Substitutions in a minibinder against a YbjN domain-containing protein

The target is a YbjN domain-containing protein from Alphaproteobacteria.

Target sequence: MFNKVLLGAAIGIFTICSAQAQSIDAVTGDQLETVLSAAGLSPTMLEDSATGAPVASGQAGEFGFFVRAMSCSGSPAACENLMFFANFELGRAATTNDLRVVNQFNDSQVFGRAYVLEQQNQVGVDYVIELGGGVSQEHLAQNISRWADVISAFVAKFQEGYSAS

Starting binder sequence: GEYNLNSKEADETYEELKAMVDYVDENVKDPEEKKEYLKEVLKEVGSVLDWQIQERRGSFKVIKKYVKLVKRLKELIA

Co-folded model of the target and the binder:
Amino acid sequence: MFNKVLLGAAIGIFTICSAQAQSIDAVTGDQLETVLSAAGLSPTMLEDSATGAPVASGQAGEFGFFVRAMSCSGSPAACENLMFFANFELGRAATTNDLRVVNQFNDSQVFGRAYVLEQQNQVGVDYVIELGGGVSQEHLAQNISRWADVISAFVAKFQEGYSAS
Amino acid sequence: GEYNLNSKEADETYEELKAMVDYVDENVKDPEEKKEYLKEVLKEVGSVLDWQIQERRGSFKVIKKYVKLVKRLKELIA
């Protein structure tokens, strides 16, 4: 008797168990390395020298970035927030047009926060993934994958803002 | 924080710190004395690196130099 009800009941039981196993409310340095590696971002791990908080460097295509883990507790440190950032050298003093292009990115894009670092003659973009309260592993993976899109969109918008002139 | 390095200043500071590591590695022969000096340099390199990450100040290329220098120092001290 091929009973779809019996298969449905078995699938339902496994589905419930799987859903309960997927909640992530913090990551350690090792867990951060794992999720970055799975996203193809080539992580190199280190720690904040004063606090032991995880730090990562990574690569999204040709663009290098860093991850700062924040709101950490325990041993090993498990952290509730991840700040991704990528900064780019202007090679000159920042100008009012740089501020305009950054504003255009922020207005036209839903994810990521762009900025001008006038003292550093840099522009950049950051993105925060918040884990507190719990997220699924799939949600975390999708958000990490989105970071690569954020960098690419920023670079494209910044280059477009000067090429169109 | 107390740092507010632009890219040139961060790069110049890196070169000074790397030169300190190179000098100690090449010229200090007593293993315990060498380790002591390298730990002090590691503390300074780590402090600048920490600031760059905490404040999200610094390009990938410049910060990566500091990351590599920290790794080298840890290997030399180990």

All structures and changes in binding described here are computed predictions, with no measurement to confirm them.

The first trial puts aspartate in place of binder Gln54 and lysine in place of Arg56, and predicted binding is reduced. Asp54, in helix 2, forms a salt bridge with target Arg68, but trades a hydrogen bond to target Asp48 for a close approach of like charges. In the following loop, Lys56 keeps the salt bridge to target Asp126 but no longer packs against that residue or Tyr115. Either substitution could be responsible, and the starting sequence remains the working design.

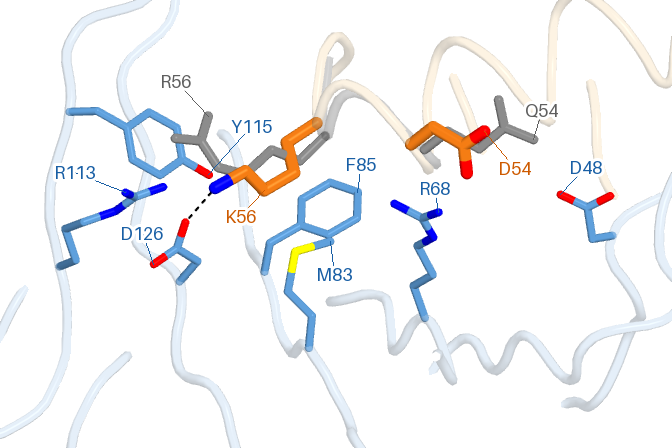
Lysine in place of Arg56 and aspartate in place of Gln54, with old side chains gray, new ones orange, and target residues, including Asp48, Arg68, Tyr115 and Asp126, blue. Dashes in these pictures mark polar contacts in a single prediction; the discussion ignores those that don't recur across predictions.

With glutamate in place of binder Asp50, predicted affinity decreases sharply. The aspartate, in helix 2, hydrogen-bonds to the side chain and backbone of target Ser49 while lying close to target Asp48. The glutamate variant cannot be placed reliably, so it is only a guess that a longer acid loses these bonds while retaining the repulsion.

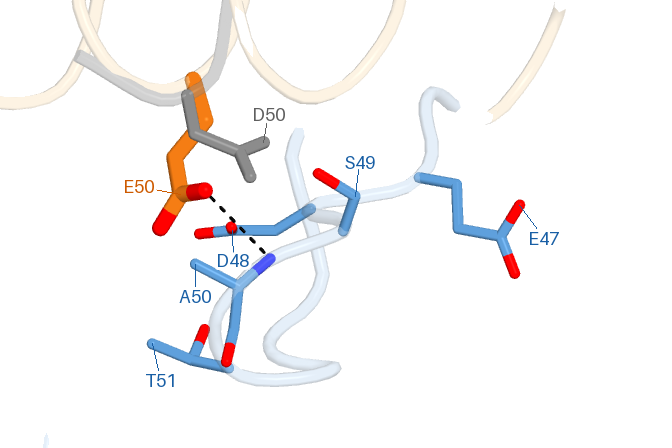
Glutamate in place of Asp50, beside target Asp48, Ser49 and Ala50.

Histidine in place of binder Asp50, together with leucine in place of Ser59, is strongly disfavored by the calculation. His50 hydrogen-bonds to target Asp48 instead of Ser49, and Leu59, in the loop before helix 3, cannot make serine's hydrogen bond to target Glu89. The binder's N-terminal region also loses bonds to target Gln120 and Glu89. The cost cannot be divided between the two substitutions, and neither is kept.

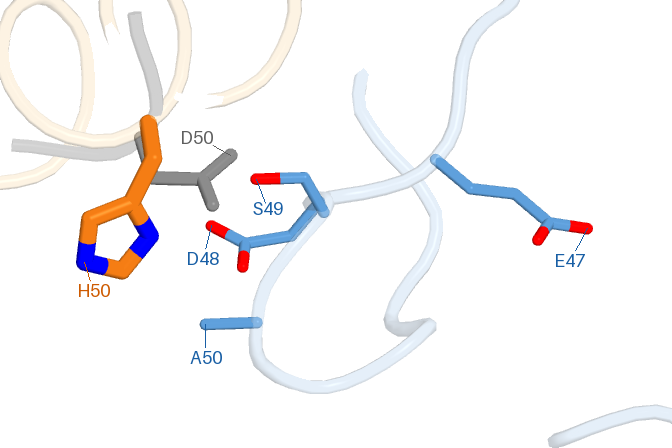
Histidine in place of Asp50, with target Glu47 through Ala50.

Asparagine in place of binder Arg57 makes the modelled interaction much weaker. This loop arginine lies against target Leu117 and Gln120 and hydrogen-bonds to the latter. Asparagine may be too short to do the same, although there is no dependable structure of the variant to show it.

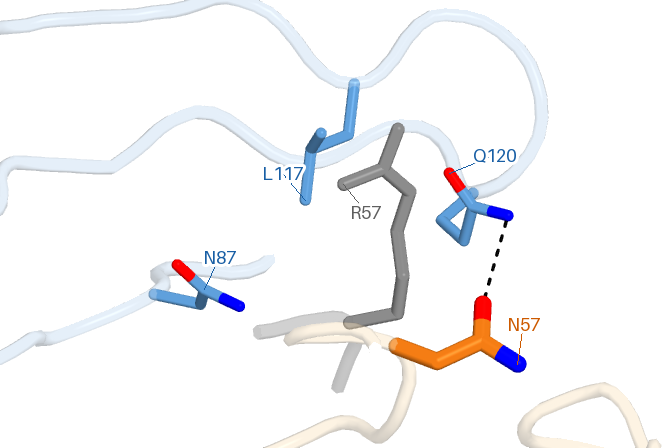
Asparagine in place of Arg57, near target Asn87, Leu117 and Gln120.

Next come serine in place of Gly46 and glycine in place of Gln52, both in binder helix 2, and predicted affinity decreases. Before and after, these positions only graze target Ser49 and Phe85, respectively, so the contacts do not explain the result. A new glycine may destabilize the helix, but it is not tested alone.

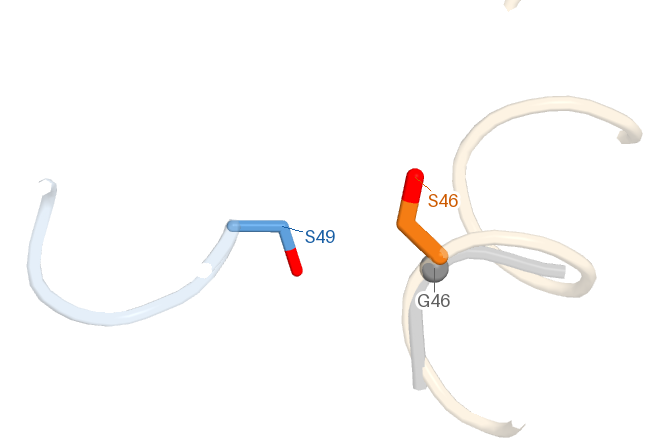
Serine in place of Gly46, beside target Ser49.

Threonine in place of binder Phe60 is expected to enhance affinity. At the start of helix 3, phenylalanine rests on target Gly64, Phe65 and Phe66. Threonine gives up Phe65 but hydrogen-bonds to the backbone of target Asn87 through both its own backbone and its hydroxyl. Binder Arg56 also gains a bond to target Tyr115, and binder Lys64 to the backbone of target Gly58. The smaller, polar residue probably lets the binder settle closer to the target's strands. Thr60 enters the working design.

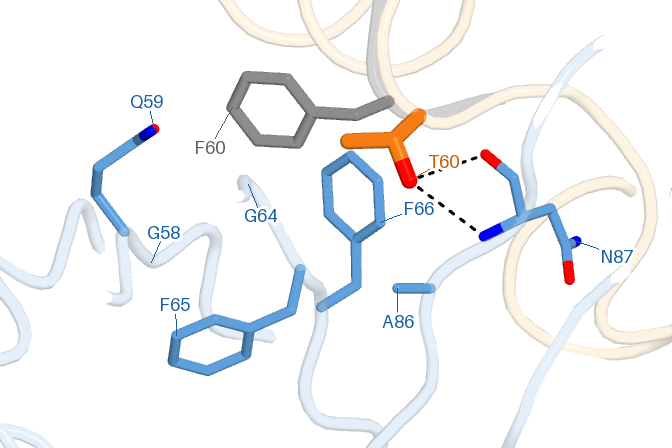
Threonine in place of Phe60, among target Gly64, Phe65, Phe66 and Asn87.

With glutamine in place of Val62 and phenylalanine in place of Lys71, both in binder helix 3, predicted binding is improved. Val62 has no lasting contact with the target, whereas Gln62 brushes target Glu89 and Gln122. Phe71 keeps lysine's packing against target Thr44, but loses the contact with Leu46 and the bond to the Met45 backbone. Elsewhere, the backbone of binder Ser59 gains a bond to target Gln122 as binder Ser7 loses its own. Neither substitution can be credited alone, and both are carried forward.

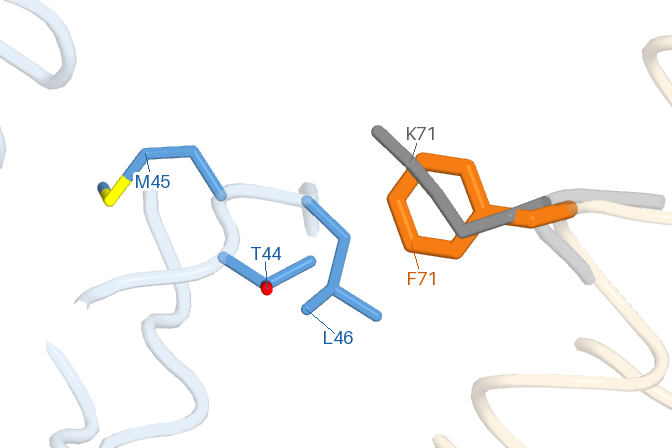
Phenylalanine in place of Lys71, near target Thr44, Met45 and Leu46.

Arginine in place of binder Ser59 is expected to reduce affinity. It still lies against target Glu89 and keeps the backbone bond to target Gln122, but serine's hydrogen bond to Glu89 disappears and no salt bridge replaces it. An opposite charge seems to be of little use when the geometry does not let it pair.

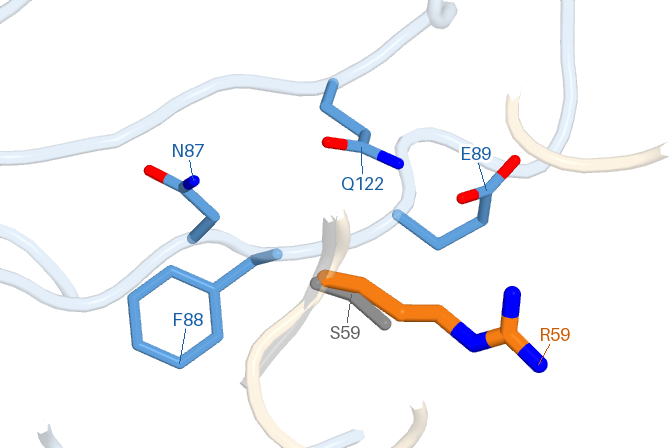
Arginine in place of Ser59, beside target Glu89 and Gln122.

When asparagine is put in place of binder Ser59, the modelled interaction gets weaker. The bonds to target Glu89 and Gln122 both survive, and packing against target Phe88 is added, so the contacts offer no clear cause. This loop position may simply accommodate a small residue best.

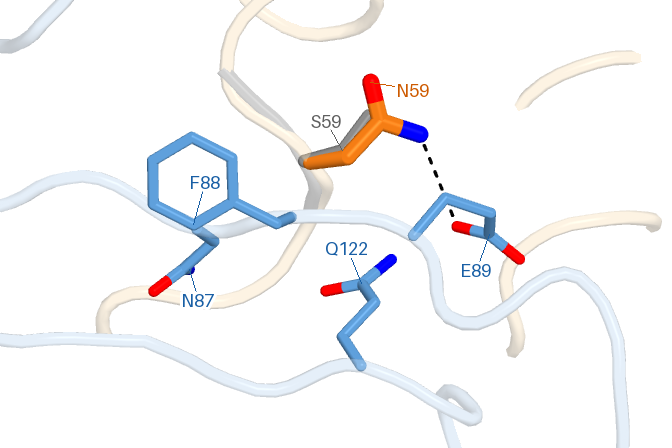
Asparagine in place of Ser59, with target Phe88, Glu89 and Gln122.

Serine in place of binder Asn6 and glutamine in place of Ile53 leave predicted binding essentially unchanged. In the N-terminal loop, Ser6 makes only faint contact with target Gln119, against which asparagine packs. In helix 2, Gln53 keeps isoleucine's contact with target Val55, loses Phe66, Arg68 and Phe85, and hydrogen-bonds to target Asp48. The polar gain may offset the lost packing. The working design keeps Asn6 and Ile53.

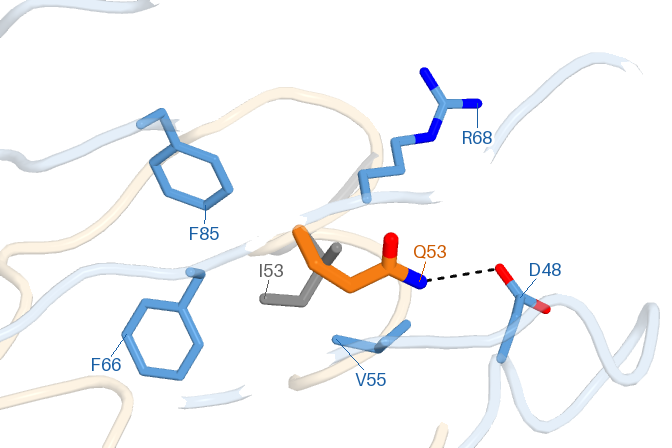
Glutamine in place of Ile53, among target Asp48, Val55, Phe66, Arg68 and Phe85.

Glutamine in place of binder Lys64 is neither favored nor disfavored by the calculation. This helix 3 position loses its hydrogen bonds to target Gln59 and the Gly58 backbone but still leans on target Phe66. Those bonds apparently add little, perhaps because water can satisfy the same groups. Lys64 stays.

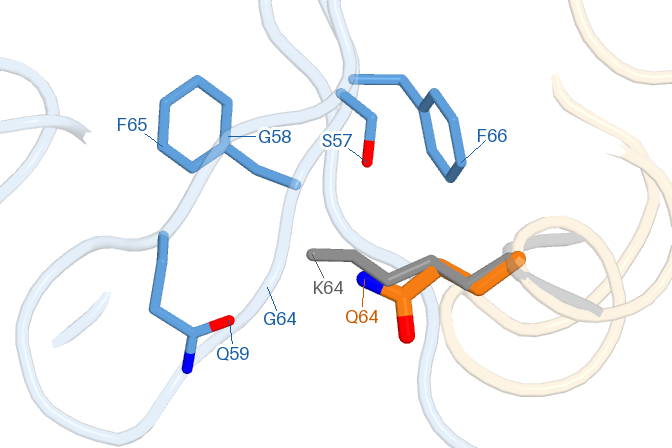
Glutamine in place of Lys64, near target Gly58, Gln59 and Phe66.

With arginine in place of binder Asp50, predicted affinity stays about the same. Repulsion from target Asp48 becomes a salt bridge, and the backbone of binder Gly46 gains a bond to target Ser49. However, aspartate's own bonds to Ser49 go, as does the bond from binder Gln54 to Asp48. Gains and losses plausibly cancel, and Asp50 is retained.

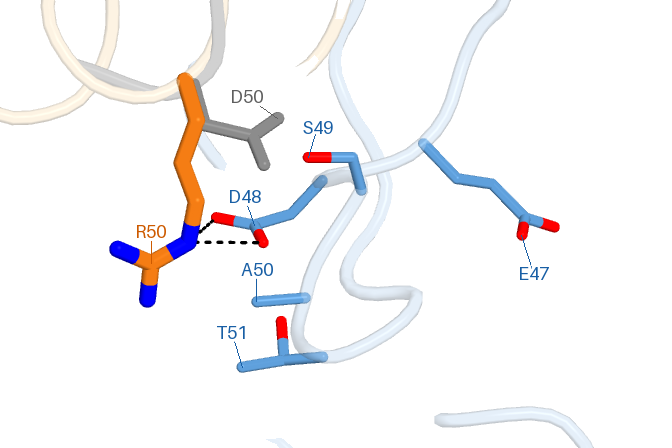
Arginine in place of Asp50, beside target Asp48, Ser49 and Ala50.

The next trial puts isoleucine in place of binder Ala10, and predicted affinity increases. Alanine, in helix 1, makes no persistent contact, and isoleucine only just reaches target Gln120. Binder Gln62 gains a hydrogen bond to target Gln122, while binder Arg57 and Thr60 lose packing on target Gln120 and Phe65, respectively. The benefit may be indirect, with the larger hydrophobic side chain adjusting how the helices sit. Ile10 joins the working design.

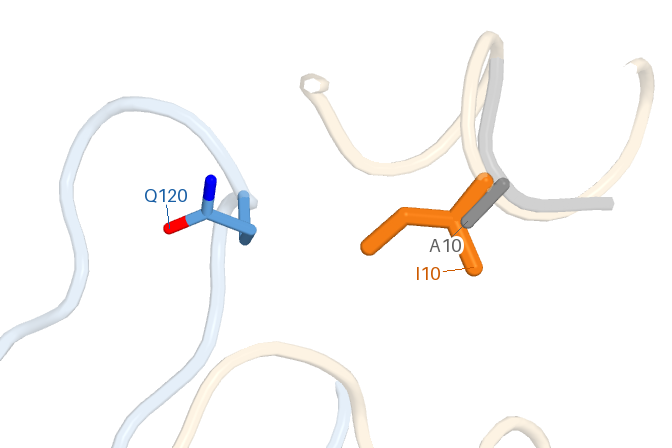
Isoleucine in place of Ala10, near target Gln120.

Aspartate in place of binder Gln54, this time alone, leaves the modelled interaction about as strong as before. A salt bridge to target Arg68 appears to balance the lost hydrogen bond and new repulsion at target Asp48, and the substitution is not adopted. This suggests that Lys56 caused the loss in the first trial, although the working design has changed since then.

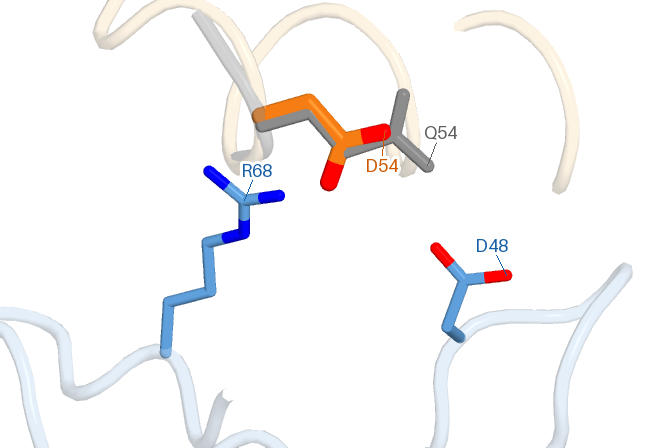
Aspartate in place of Gln54, with target Asp48 and Arg68.

Histidine in place of binder Ser59 is disfavored by the calculation. It preserves the bonds to target Glu89 and Gln122 and adds packing against Phe88 and Gln122, but binder Ser7 loses its bond to Glu89. Every replacement tried here is larger than serine, which supports the inference that bulk suits this position poorly.

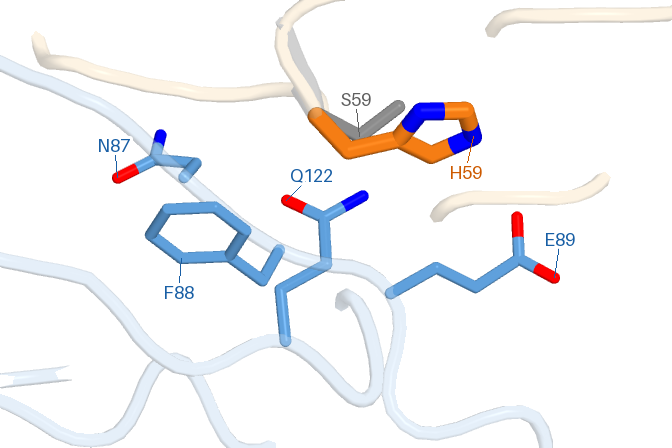
Histidine in place of Ser59, beside target Phe88, Glu89 and Gln122.

Glutamine in place of binder Gly46 is expected to have little effect on affinity. Where glycine hardly meets target Ser49, glutamine rests against it and hydrogen-bonds to the backbone of target Glu47. Meanwhile binder Ser59 loses its bond to target Glu89, possibly cancelling the gain. Gly46 remains.

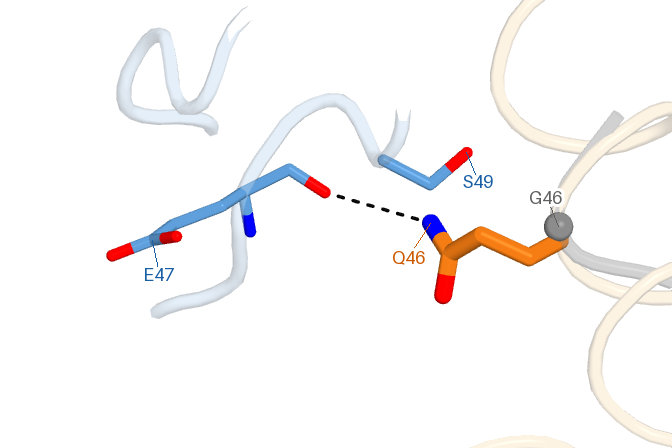
Glutamine in place of Gly46, near target Glu47 and Ser49.

With phenylalanine in place of Leu49 and tyrosine in place of Ile53, both in binder helix 2, predicted binding is reduced. Leucine only skims target Leu46, whereas Phe49 packs against both Leu46 and Val55. Tyr53 hydrogen-bonds to target Asp48 but loses isoleucine's contact with target Phe66. Two rings a helical turn apart may crowd this patch, though their separate effects are unknown.

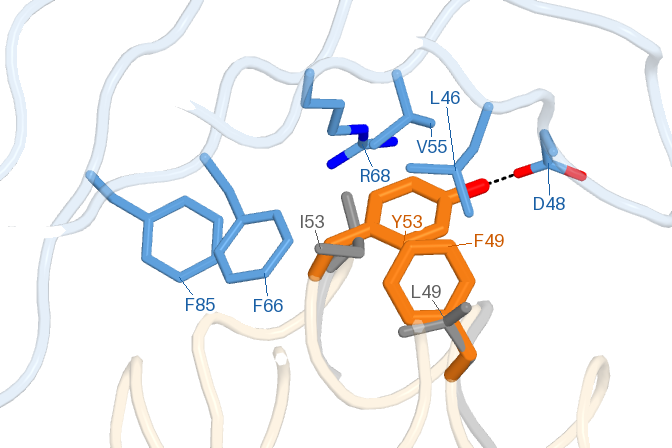
Tyrosine in place of Ile53 and phenylalanine in place of Leu49, with target Leu46, Asp48, Val55 and Phe66.

Isoleucine in place of binder Val67 leaves predicted affinity much as it is. Either residue packs from helix 3 against target Leu46 and Phe66, so the extra carbon finds no new partner. Nearby, the hydroxyl of binder Thr60 shifts from the backbone of target Asn87 to that of Gly64, and binder Ser7 and Lys64 lose hydrogen bonds, at no evident net cost. Val67 is kept.

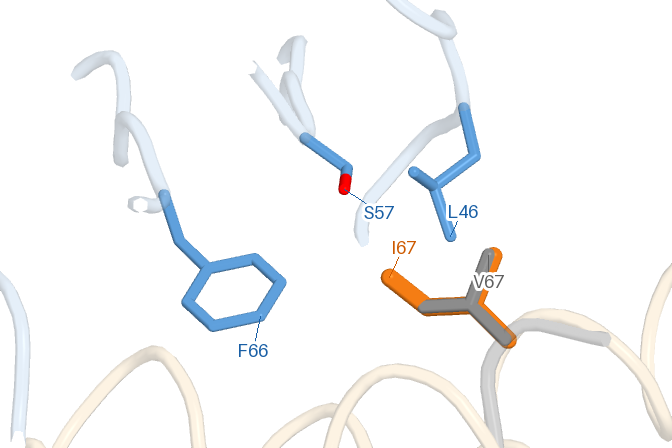
Isoleucine in place of Val67, near target Leu46, Ser57 and Phe66.

The best design overall carries isoleucine in place of Ala10, threonine in place of Phe60, glutamine in place of Val62 and phenylalanine in place of Lys71. Its predicted binding is greatly improved over the start, and its interface is modelled with confidence.

Final binder sequence: GEYNLNSKEIDETYEELKAMVDYVDENVKDPEEKKEYLKEVLKEVGSVLDWQIQERRGSTKQIKKYVKLVFRLKELIA

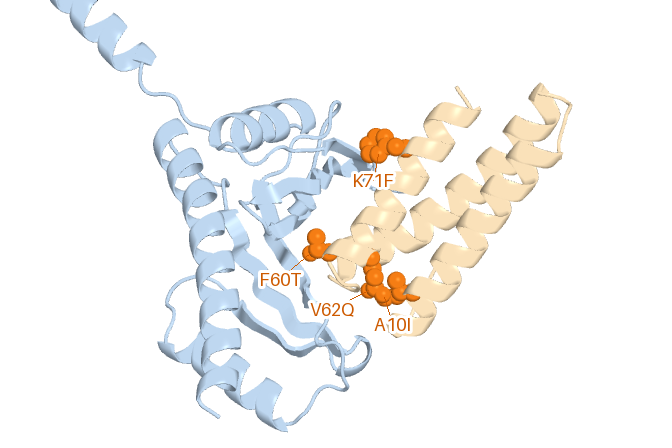
The final complex, with the target pale blue, the binder pale orange and side chains that differ from the start as orange spheres.

Against this target, the predictions favor a binder whose residues 56 to 60 fit closely along the target's strands, with backbone hydrogen bonds to target Asn87 and Gln122. They favor arginine at 56, spanning target Met83, Phe85 and Tyr115 and pairing with Asp126, and arginine at 57, against target Leu117. After binder Gly58, small hydroxyl side chains do best: serine at 59 for target Glu89, and threonine at 60 for the backbone of target Asn87.

Around this segment, binder Ile53, Ile63 and Val67 cover the hydrophobic surface of target Leu46, Val55, Phe66 and Phe85, while binder Asp50 and Gln54 supply polar partners for target Ser49, Asp48 and Arg68. The predictions also favor binder Ile10 and the combination of Gln62 with Phe71. They tolerate several exchanges of polar contacts without rewarding them. They argue against larger residues at 59, glutamate at 50 and asparagine at 57 and, less certainly because the substitutions come in pairs, against lysine at 56, serine at 46 with glycine at 52, and aromatic rings at both 49 and 53.